The target was the bacterial ribosome-binding ATPase YchF.

Target sequence: MKVGIVGLPQVGKTTIFTLLTRGRVDTSSWGGGRDAHIGIAEVPDPRLDRLAEIVKPRKTTYATVEYVDLPGLSRGEGKAALEGRSKEMAAYLASLKNVEALLHVVRAFEDPSLPHVEGSVDPARDIGVFELELIFSDLAVIEKRLERLEKDLKKGRSQELEMENEILLRFKAALESEHPLRELELTPEEEKRIRGFTFLSAKPIQLVINVGDQDAAKIDRVVEAFGLQKQAAMPNVGITAVCGKIESEIASLPPEDARLFMEDFGLPDNAVDRIIQHSYDLLGVFSYYTAGEPEARAWTIPKGTTAVKAAGVIHTDIEKGFIKAEVVAYDDMVGLGSFPAAKAKGVLRLEGKEYRVQEGDVILFRFNV

Starting binder: MNIDLNASGFRQLFQNGDKDEVIDALDELQEAIDEFFDDDDDDDGDDDDILKRYYKYMLKKFRRRLLQR

This is the structural model for those sequences.
């Protein structure tokens, strides 16, 4: 599951990327001329921590989010610059299509040594400017497809093509009114029909407001403090705040000193962890657990996943040979300490293939080899 | 013309000139886009065609905003 990190120059994007990944960057998969960096963040998981305290496994494995730090576009002049920028812009837009969600780092700090590219610091403006790029990119895709559909519909009637045409005209109208597609309520059928287009303005977006030192106390009320109520009310938009400068300084301290420093300045003690957890939630996924002596592990599944499909996340053989899922709710597992104890108390459930896995379920799959 | 060819760059162009200067710059950019993305469909269905349409929507947006000044 990939989250693309975006933002204007000099907003603290690299600082935020480093904080999220704790400097753990995998560059080996990025050969030849690509300037994108991928980093892996472990998802903070108090349920898994508690399960590990009880089960005492030899290994604990957390769920992860991949963050992609995309490079900015180059500047240039004249006709030659347009040619070079068209290639760079096409590559940039293609990179955005390959991520499931966006994390937009938005500057809300003043620094005279770092001029803002827009000439002033204005988070709501900068959010809207980026959204405009996504909207007009989607409009371009839709316009091209509608022109093709017009030709195809003249050749012969098709219910499939007519339905696609109707959907795209609705999307065009919304985008021309500067409403991103993520604001639209789509039926499951509509979502399926448009999946192949990979519309950028349909992607969930997390706004990370990078505040200055003097605004650290505003982190818990960033929406009110920076006038972001409109953005906060939008569906599939998350807003979090962080002081990237302070968090970077704290990251270099021993844990006890970092905790005391954060308490003295009234800072939230898990701002970076909250950003990662919000990314995970925004991706429309959650965790179920396997917990045994060799390993306690969080497994990532989409909301609505059935038990047989959840088994396939572990291994295809478990999916193919699926017999049943032995399920204990997290609270029961913590309270009773083992599957045998849960069984004795009558809270271990036996579930079939079509059981929809619930967040926090601790599962033991039974399967044939 | 020395602007970023994205929404931020178009916005900066719009904000930094008087009306006549912005009209001239938008017209110059439109001509450059038309010349660079030749209608001989050398990239039909390609990213270049999509990018040409993206720029045309961006220019249209800022011409409309200029009429509202």
């Amino acid at each position: 599951m990939k989250v693309g990190i975006v933002g204007l120059p000099q907003v603290g994007k690299t600082t935020i990327f480093t904080l999220l990944t704790r400097g753990r960057v995998d560059t080996s998969s990025w050969g030849g001329g690509r300037d994108a960096h991928i980093g892996i963040a472990e998802v903070p998981d108090p349920r898994l921590d508690r399960l590990a305290e009880i089960v005492k496994p030899r290994k604990t494995t957390y769920a992860t989010v991949e963050y992609v730090d995309l490079p900015g576009l180059s500047r240039g002049e004249g006709k030659a610059a347009l040619e070079g920028r068209s290639k760079e812009m096409a590559a940039y837009l293609a990179s955005l299509k390959n991520v499931e969600a966006l994390l937009h780092v938005v500057r809300a700090f003043e620094d005279p040594s770092l001029p803002h590219v827009e000439g002033s610091v204005d988070p709501a403006r900068d959010i809207g400017v980026f959204e405009l790029e996504l909207i007009f990119s989607d409009l371009a895709v839709i316009e091209k497809r509608l022109e093709r559909l017009e030709k195809d519909l003249k050749k012969g009637r098709s219910q499939e093509l007519e339905m696609e045409n109707e959907i795209l005209l609705r999307f065009k109208a919304a985008l021309e009114s500067e409403h991103p597609l993520r604001e639209l309520e789509l039926t499951p059928e509509e979502e399926k029909r448009i999946r192949g287009f990979t519309f950028l303005s349909a992607k969930p977006i997390q706004l990370v407001i990078n505040v200055g030192d003097q605004d650290a106390a505003k982190i818990d009320r960033v929406v009110e403090a920076f006038g972001l109520q409109k953005q906060a009310a939008m569906p599939n938009v998350g807003i979090t705040a962080v002081c990237g400068k302070i968090e970077s300084e704290i990251a270099s301290l021993p844990p006890e000193d970092a905790r005391l420093f954060m308490e003295d300045f009234g800072l939230p003690d898990n701002a970076v962890d909250r950003i990662i957890q919000h990314s995970y939630d925004l991706l429309g996924v959650f965790s179920y657990y396997t917990a045994g002596e060799p390993e306690a592990r969080a497994w990532t599944i989409p909301k609505g996943t059935t038990a047989v499909k959840a088994a396939g996340v572990i291994h295809t053989d478990i999916e193919k040979g699926f017999i049943k899922a032995e399920v204990v709710a997290y609270d029961d597992m913590v309270g009773l300490g083992s599957f045998p104890a849960a069984k004795a108390k009558g809270v271990l459930r036996l579930e079939g293939k079509e059981y929809r896995v619930q967040e926090g379920d601790v599962i033991l799959f039974r399967f044939n080899v | 013309m020395n602007i970023d060819l994205n929404a931020s760059g178009f916005r900066q162009l719009f904000q930094n000139g008087d009306k006549d200067e912005v009209i001239d710059a938008l017209d110059e950019l439109q001509e450059a886009i038309d010349e660079f993305f030749d209608d001989d469909d050398d990239d039909d269905g390609d990213d270049d065609d999509i990018l040409k349409r993206y720029y045309k929507y961006m220019l249209k947006k800022f011409r409309r905003r200029l009429l509202q000044r």

Every structure and outcome described here was computed, and none was measured in an assay.

## Variant 1: position 36

Introduced into the binder, phenylalanine 36 to methionine left the predicted affinity about the same. Phe36, in the second helix, had rested against the target's Leu82, Glu83 and Ser86, and methionine reached the same residues. A flexible hydrophobic chain apparently served this patch as well as a ring. The starting design remained the template, the best design so far.

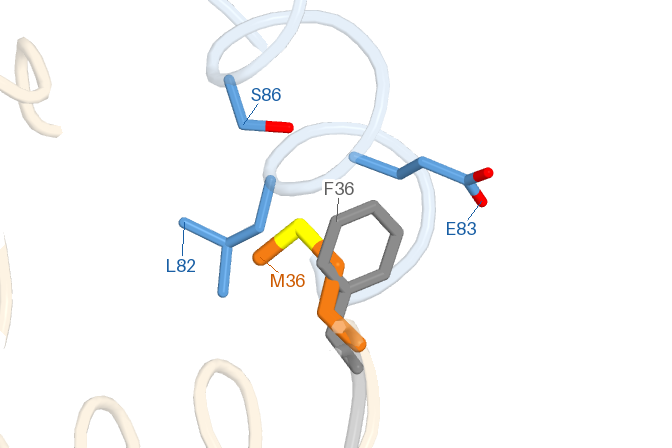
Phenylalanine 36 to methionine, with the old side chain gray, the new one orange, and target Leu82, Glu83 and Ser86 blue. Only one of the repeated predictions is pictured each time, with dashes for its possible hydrogen bonds; the text goes by what most predictions agree on, which may be fewer bonds.

## Variant 2: positions 5 and 50

The predicted effect on affinity of leucine 5 to valine with isoleucine 50 to methionine was detrimental. In the template, Leu5 in the opening loop touched target Leu82 and Arg85, while Ile50 in the third helix met target Ala140, Val141 and Lys144. The variant could not be placed reliably on the target, so there were no new contacts to explain the loss. Neither swap was kept.

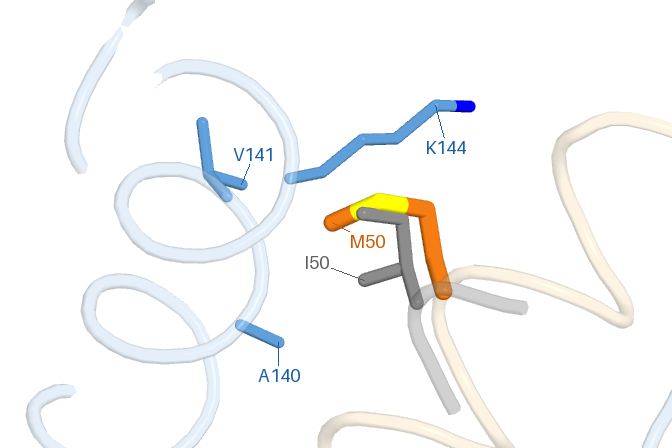
Isoleucine 50 to methionine, with target Ala140, Val141 and Lys144.

## Variant 3: positions 49 and 57

Consider aspartate 49 to glutamine with tyrosine 57 to alanine, both in the third helix. Relative to the template, modelled affinity was raised. Gln49 stayed against target Lys144 but gave up the aspartate's salt bridge. Tyr57 had covered target Phe136, Leu139 and Glu143, whereas alanine reached only Phe136. These lost contacts did not explain the gain, and neither swap was tested alone. Both entered the template.

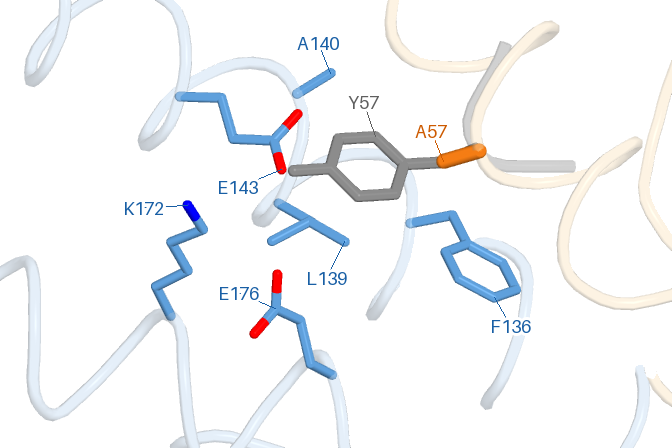
Tyrosine 57 to alanine, with target Phe136, Leu139 and Glu143.

## Variant 4: positions 50 and 61

When isoleucine 50 to phenylalanine and lysine 61 to histidine were made in the third helix, predicted binding went up. Ile50 had touched target Val141 and Lys144, while the ring spread across Ala90, Leu93, Ser137, Ala140 and Val141. His61 kept the lysine's contacts with target Leu132, Phe136 and Glu178, without the salt bridge to Glu178. Fuller coverage of a mostly nonpolar surface by Phe50 was a plausible cause, though the swaps were not separated. Both were carried forward.

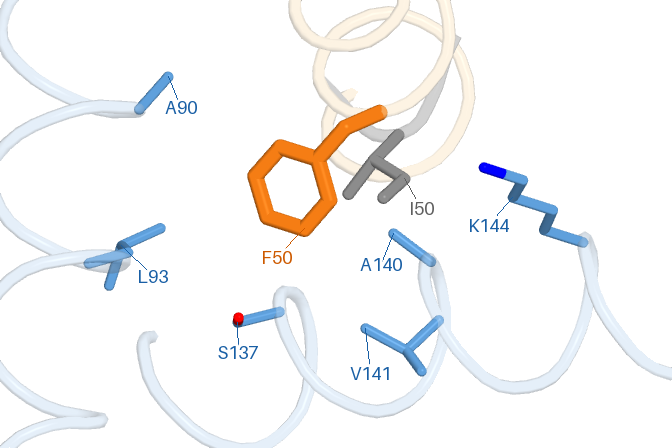
Isoleucine 50 to phenylalanine, with target Ala90, Leu93, Ser137, Ala140, Val141 and Lys144.

## Variant 5: position 53

When arginine 53 to glutamine was modelled, it came out level with the template. Arg53, in the third helix, had lain along target Ala140, Glu143 and Lys144 and formed a salt bridge with Glu147. Glutamine lost Lys144 but hydrogen-bonded to Glu147, suggesting that a neutral donor could stand in for the charge. The template kept arginine.

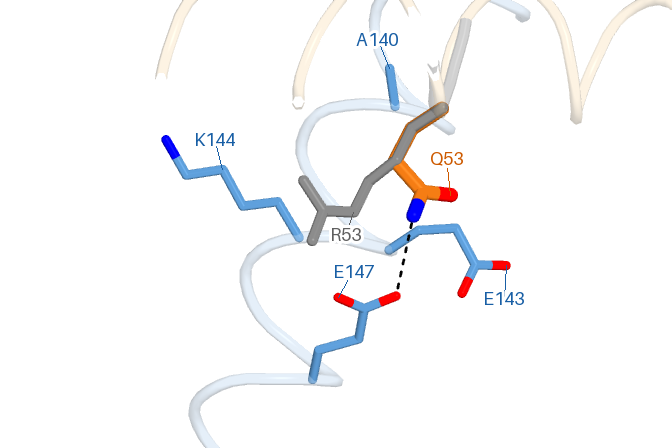
Arginine 53 to glutamine, with target Ala140, Glu143, Lys144 and Glu147.

## Variant 6: positions 7 and 54

Introduced together, alanine 7 to aspartate and tyrosine 54 to asparagine severely compromised the predicted affinity. Ala7, in the first helix, had sat against target Glu133 and bonded to it through its backbone. Tyr54, in the third, had hydrogen-bonded to the same glutamate and nestled among target Met89, Leu93 and Phe136.

No trustworthy complex emerged for the variant. Removing a ring from hydrophobic surroundings, placing an acid near Glu133, or both could have been responsible. The swaps were discarded.

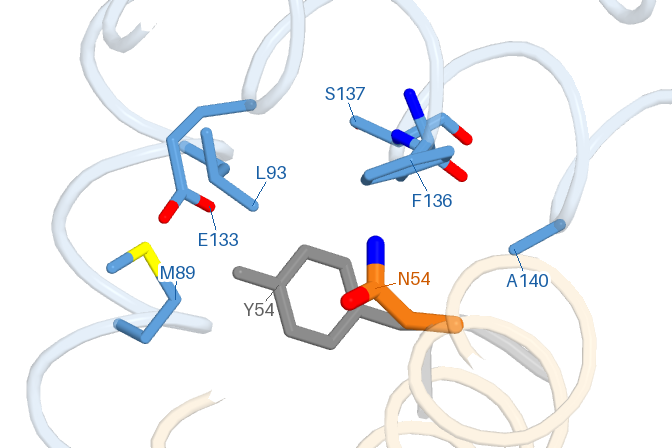
Tyrosine 54 to asparagine, with target Met89, Leu93, Glu133 and Phe136.

## Variant 7: positions 57 and 62

For alanine 57 to arginine with phenylalanine 62 to tyrosine, the expected effect on affinity was negligible. In the third helix, Ala57 had touched target Phe136 and Leu139. Arginine left Phe136 and formed salt bridges with target Glu143 and Glu176, while either ring at binder position 62 met Phe136. The new charge pairs may only have repaid the cost of shedding water and ordering a long side chain. The template was unchanged.

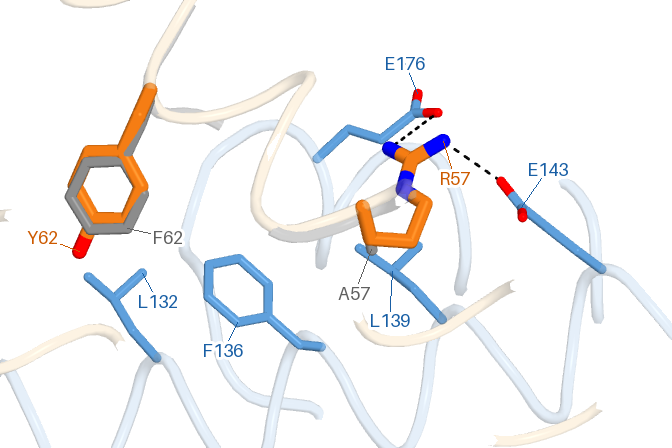
Alanine 57 to arginine and phenylalanine 62 to tyrosine, with target Phe136, Leu139, Glu143 and Glu176.

## Variant 8: positions 6 and 8

Consider asparagine 6 to phenylalanine in the opening loop, with serine 8 to isoleucine in the first helix. Computed affinity was neither raised nor lowered. Asn6 had only grazed target Met89 and Glu133, and phenylalanine found no lasting partner. Ile8 traded the serine's hydrogen bond to target Glu118 for faint contact with Val117 and Glu118. The added hydrophobic bulk seemed to find little to cover, and it was not kept.

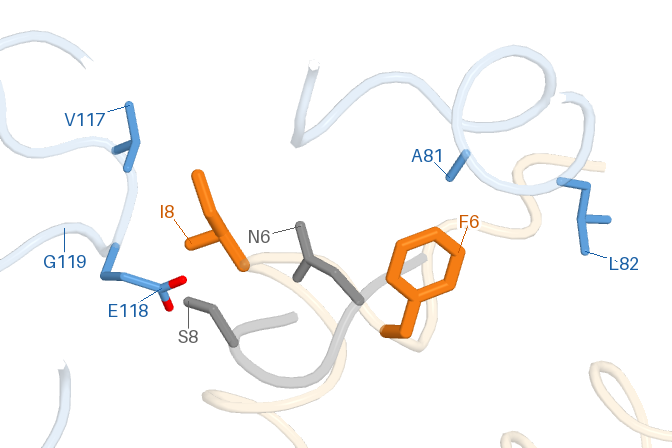
Asparagine 6 to phenylalanine and serine 8 to isoleucine, with the old binder overlaid on the new pose and target Ala81, Leu82, Val117 and Glu118 shown.

## Variant 9: positions 4 and 7

When aspartate 4 to glutamate and alanine 7 to glutamate were made, predicted binding stayed put. Either acid at loop position 4 paired with target Arg75. Glu7 lay against target Val129 and Leu132, giving up the alanine's contact with Glu133. An acid could therefore be accommodated at position 7, which hinted, without proof, that losing Tyr54 had mattered more in variant 6. The template stood.

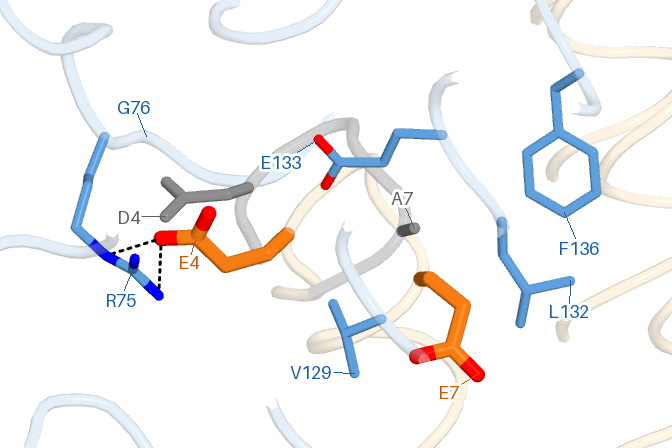
Aspartate 4 to glutamate and alanine 7 to glutamate, with target Arg75, Val129, Leu132 and Glu133.

## Variant 10: positions 6 and 36

Modelled together, asparagine 6 to glutamate and phenylalanine 36 to asparagine came out even with the template. Where Asn6 had hardly engaged, Glu6 formed a salt bridge with target Arg85. Phe36 had leaned on target Leu82 and Glu83, which Asn36 merely brushed. A gain may have offset a loss, or neither position mattered much. Neither swap was retained.

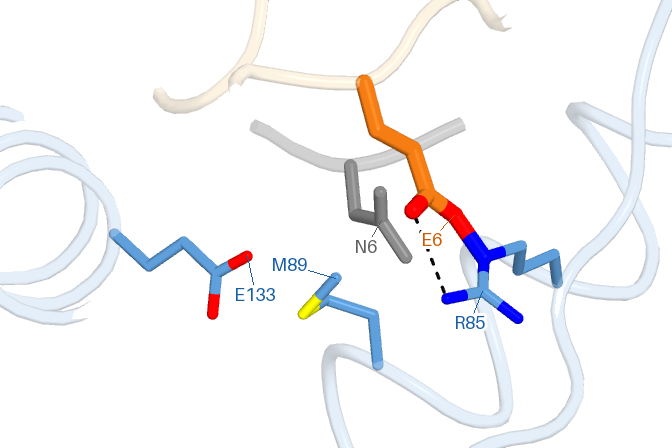
Asparagine 6 to glutamate, with target Arg85, Met89 and Glu133.

## Variant 11: position 12

Introduced into the first helix, glutamine 12 to asparagine greatly improved the predicted affinity. Gln12 had hydrogen-bonded to the backbone of target Val117 and pressed against Glu118. Asparagine, one methylene shorter, only skimmed Glu118, so local contacts did not explain the gain.

Elsewhere, binder Ile3 gained a backbone-to-backbone hydrogen bond with target Gly78, and binder Asp4 gained contact with target Gly76 and a salt bridge to Arg85. Binder Ala7 let go of target Glu133. The swap may have let the opening loop settle more favorably, and it joined the template.

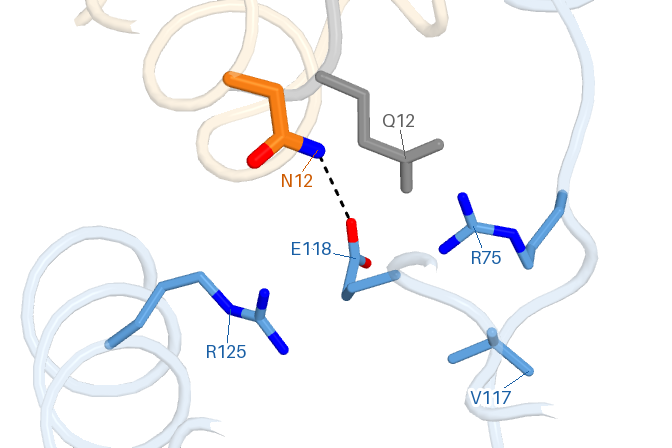
Glutamine 12 to asparagine, with target Arg75, Val117, Glu118 and Arg125.

## Variant 12: position 37

For phenylalanine 37 to tryptophan, no appreciable effect on affinity was predicted. From the loop after the second helix, both rings lay against target Leu82 and Ser86. The larger indole found no additional partner, suggesting that phenylalanine already covered the available surface. Phe37 stayed.

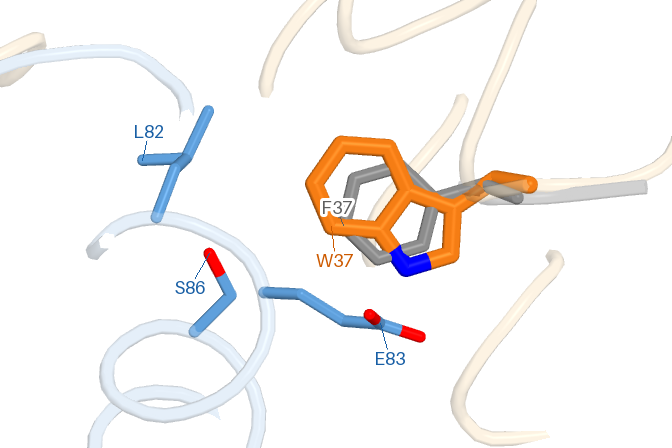
Phenylalanine 37 to tryptophan, with target Leu82, Glu83 and Ser86.

## Variant 13: positions 8 and 12

Consider serine 8 to glutamate with asparagine 12 to tyrosine, both in the first helix. Modelled affinity was about that of the template. Glu8 gained a salt bridge to target Arg75 but put a negative charge beside Glu118, the serine's former hydrogen-bond partner. Tyr12 met Glu118 more fully than asparagine had. Attraction and repulsion may have cancelled, and the pair was set aside.

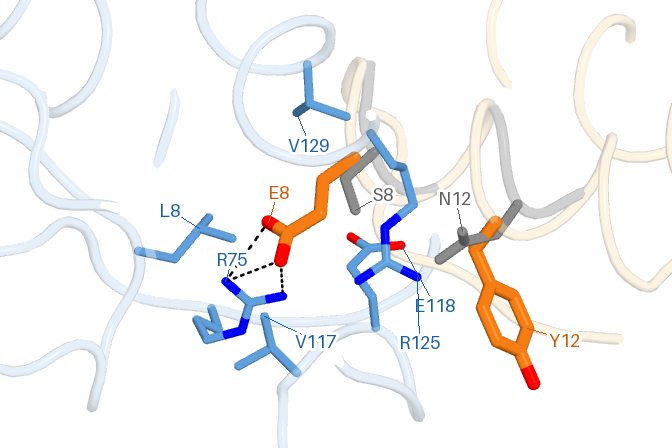
Serine 8 to glutamate and asparagine 12 to tyrosine, with target Arg75, Val117 and Glu118.

## Variant 14: positions 14 and 45

When phenylalanine 14 to leucine in the first helix and glycine 45 to serine in the third were made, predicted binding went up. Neither position held a steady contact with the target before or after. Binder Arg65 gained a salt bridge to target Glu178, while binder Arg64 lost its bridge to Glu176. The contacts offered no clear explanation, though an effect on the binder's own fold was possible. Both swaps entered the template.

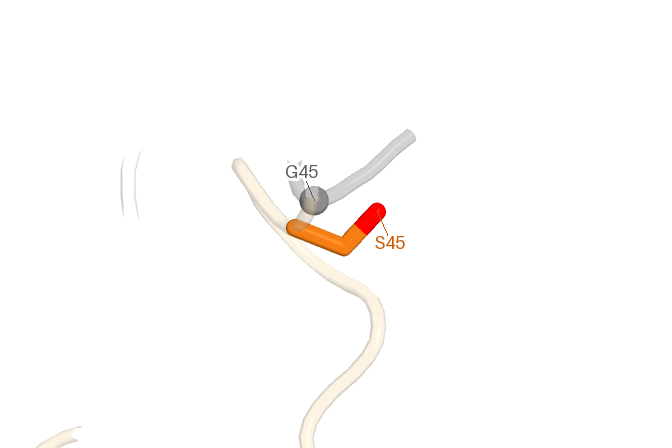
Glycine 45 to serine, with no target residue near enough to be drawn.

## Variant 15: positions 2 and 4

When asparagine 2 to lysine and aspartate 4 to glutamate were modelled in the opening loop, they came out level with the template. Lys2 touched target Glu77 as asparagine had, without forming a salt bridge. Glu4 kept the hydrogen bond to the backbone of target Gly76 but paired with Arg75 instead of Arg85, apparently an even exchange. Neither swap was adopted.

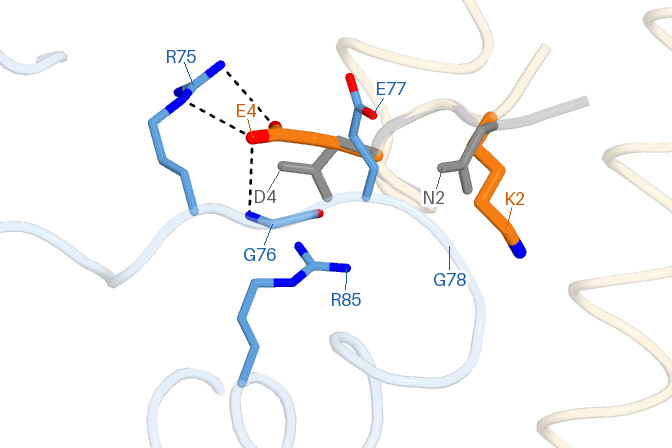
Asparagine 2 to lysine and aspartate 4 to glutamate, with target Arg75, Gly76, Glu77 and Arg85.

## What the predictions favored

The best design overall was variant 14, predicted to bind far better than the start. It carried Asn12, Leu14, Ser45, Gln49, Phe50, Ala57 and His61.

Final binder: MNIDLNASGFRNLLQNGDKDEVIDALDELQEAIDEFFDDDDDDDSDDDQFLKRYYKAMLKHFRRRLLQR

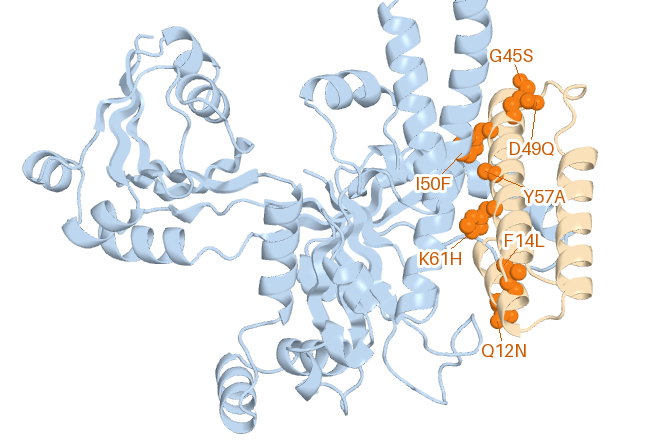
The whole final complex, with the target pale blue, the binder pale orange, and side chains that differ from the start as orange spheres.

The predictions favored a hydrophobic face on the binder's third helix. Phe50 and Tyr54 covered target Leu93 and Ser137, Leu51 met target Met89, and Tyr54, Ala57, Met58, His61 and Phe62 surrounded target Phe136. Aromatic rings suited positions 50 and 54, although both were only changed alongside other swaps. Alanine sufficed at 57, and either a charged or a neutral donor at 53 served target Glu147.

A second region joined the binder's opening loop to the backbone of target Gly76 and Gly78, with an acid at binder position 4 facing a target arginine and hydrophobic Leu5 and Phe37 against target Leu82. Asparagine was strongly preferred to glutamine at binder position 12, the only gain traced to a single swap, whereas position 36 was permissive.

The changes to avoid were Val5 with Met50 and, above all, Asp7 with Asn54. Variants that added peripheral salt bridges, or hydrophobic bulk at positions 6, 8 and 37, brought no predicted benefit.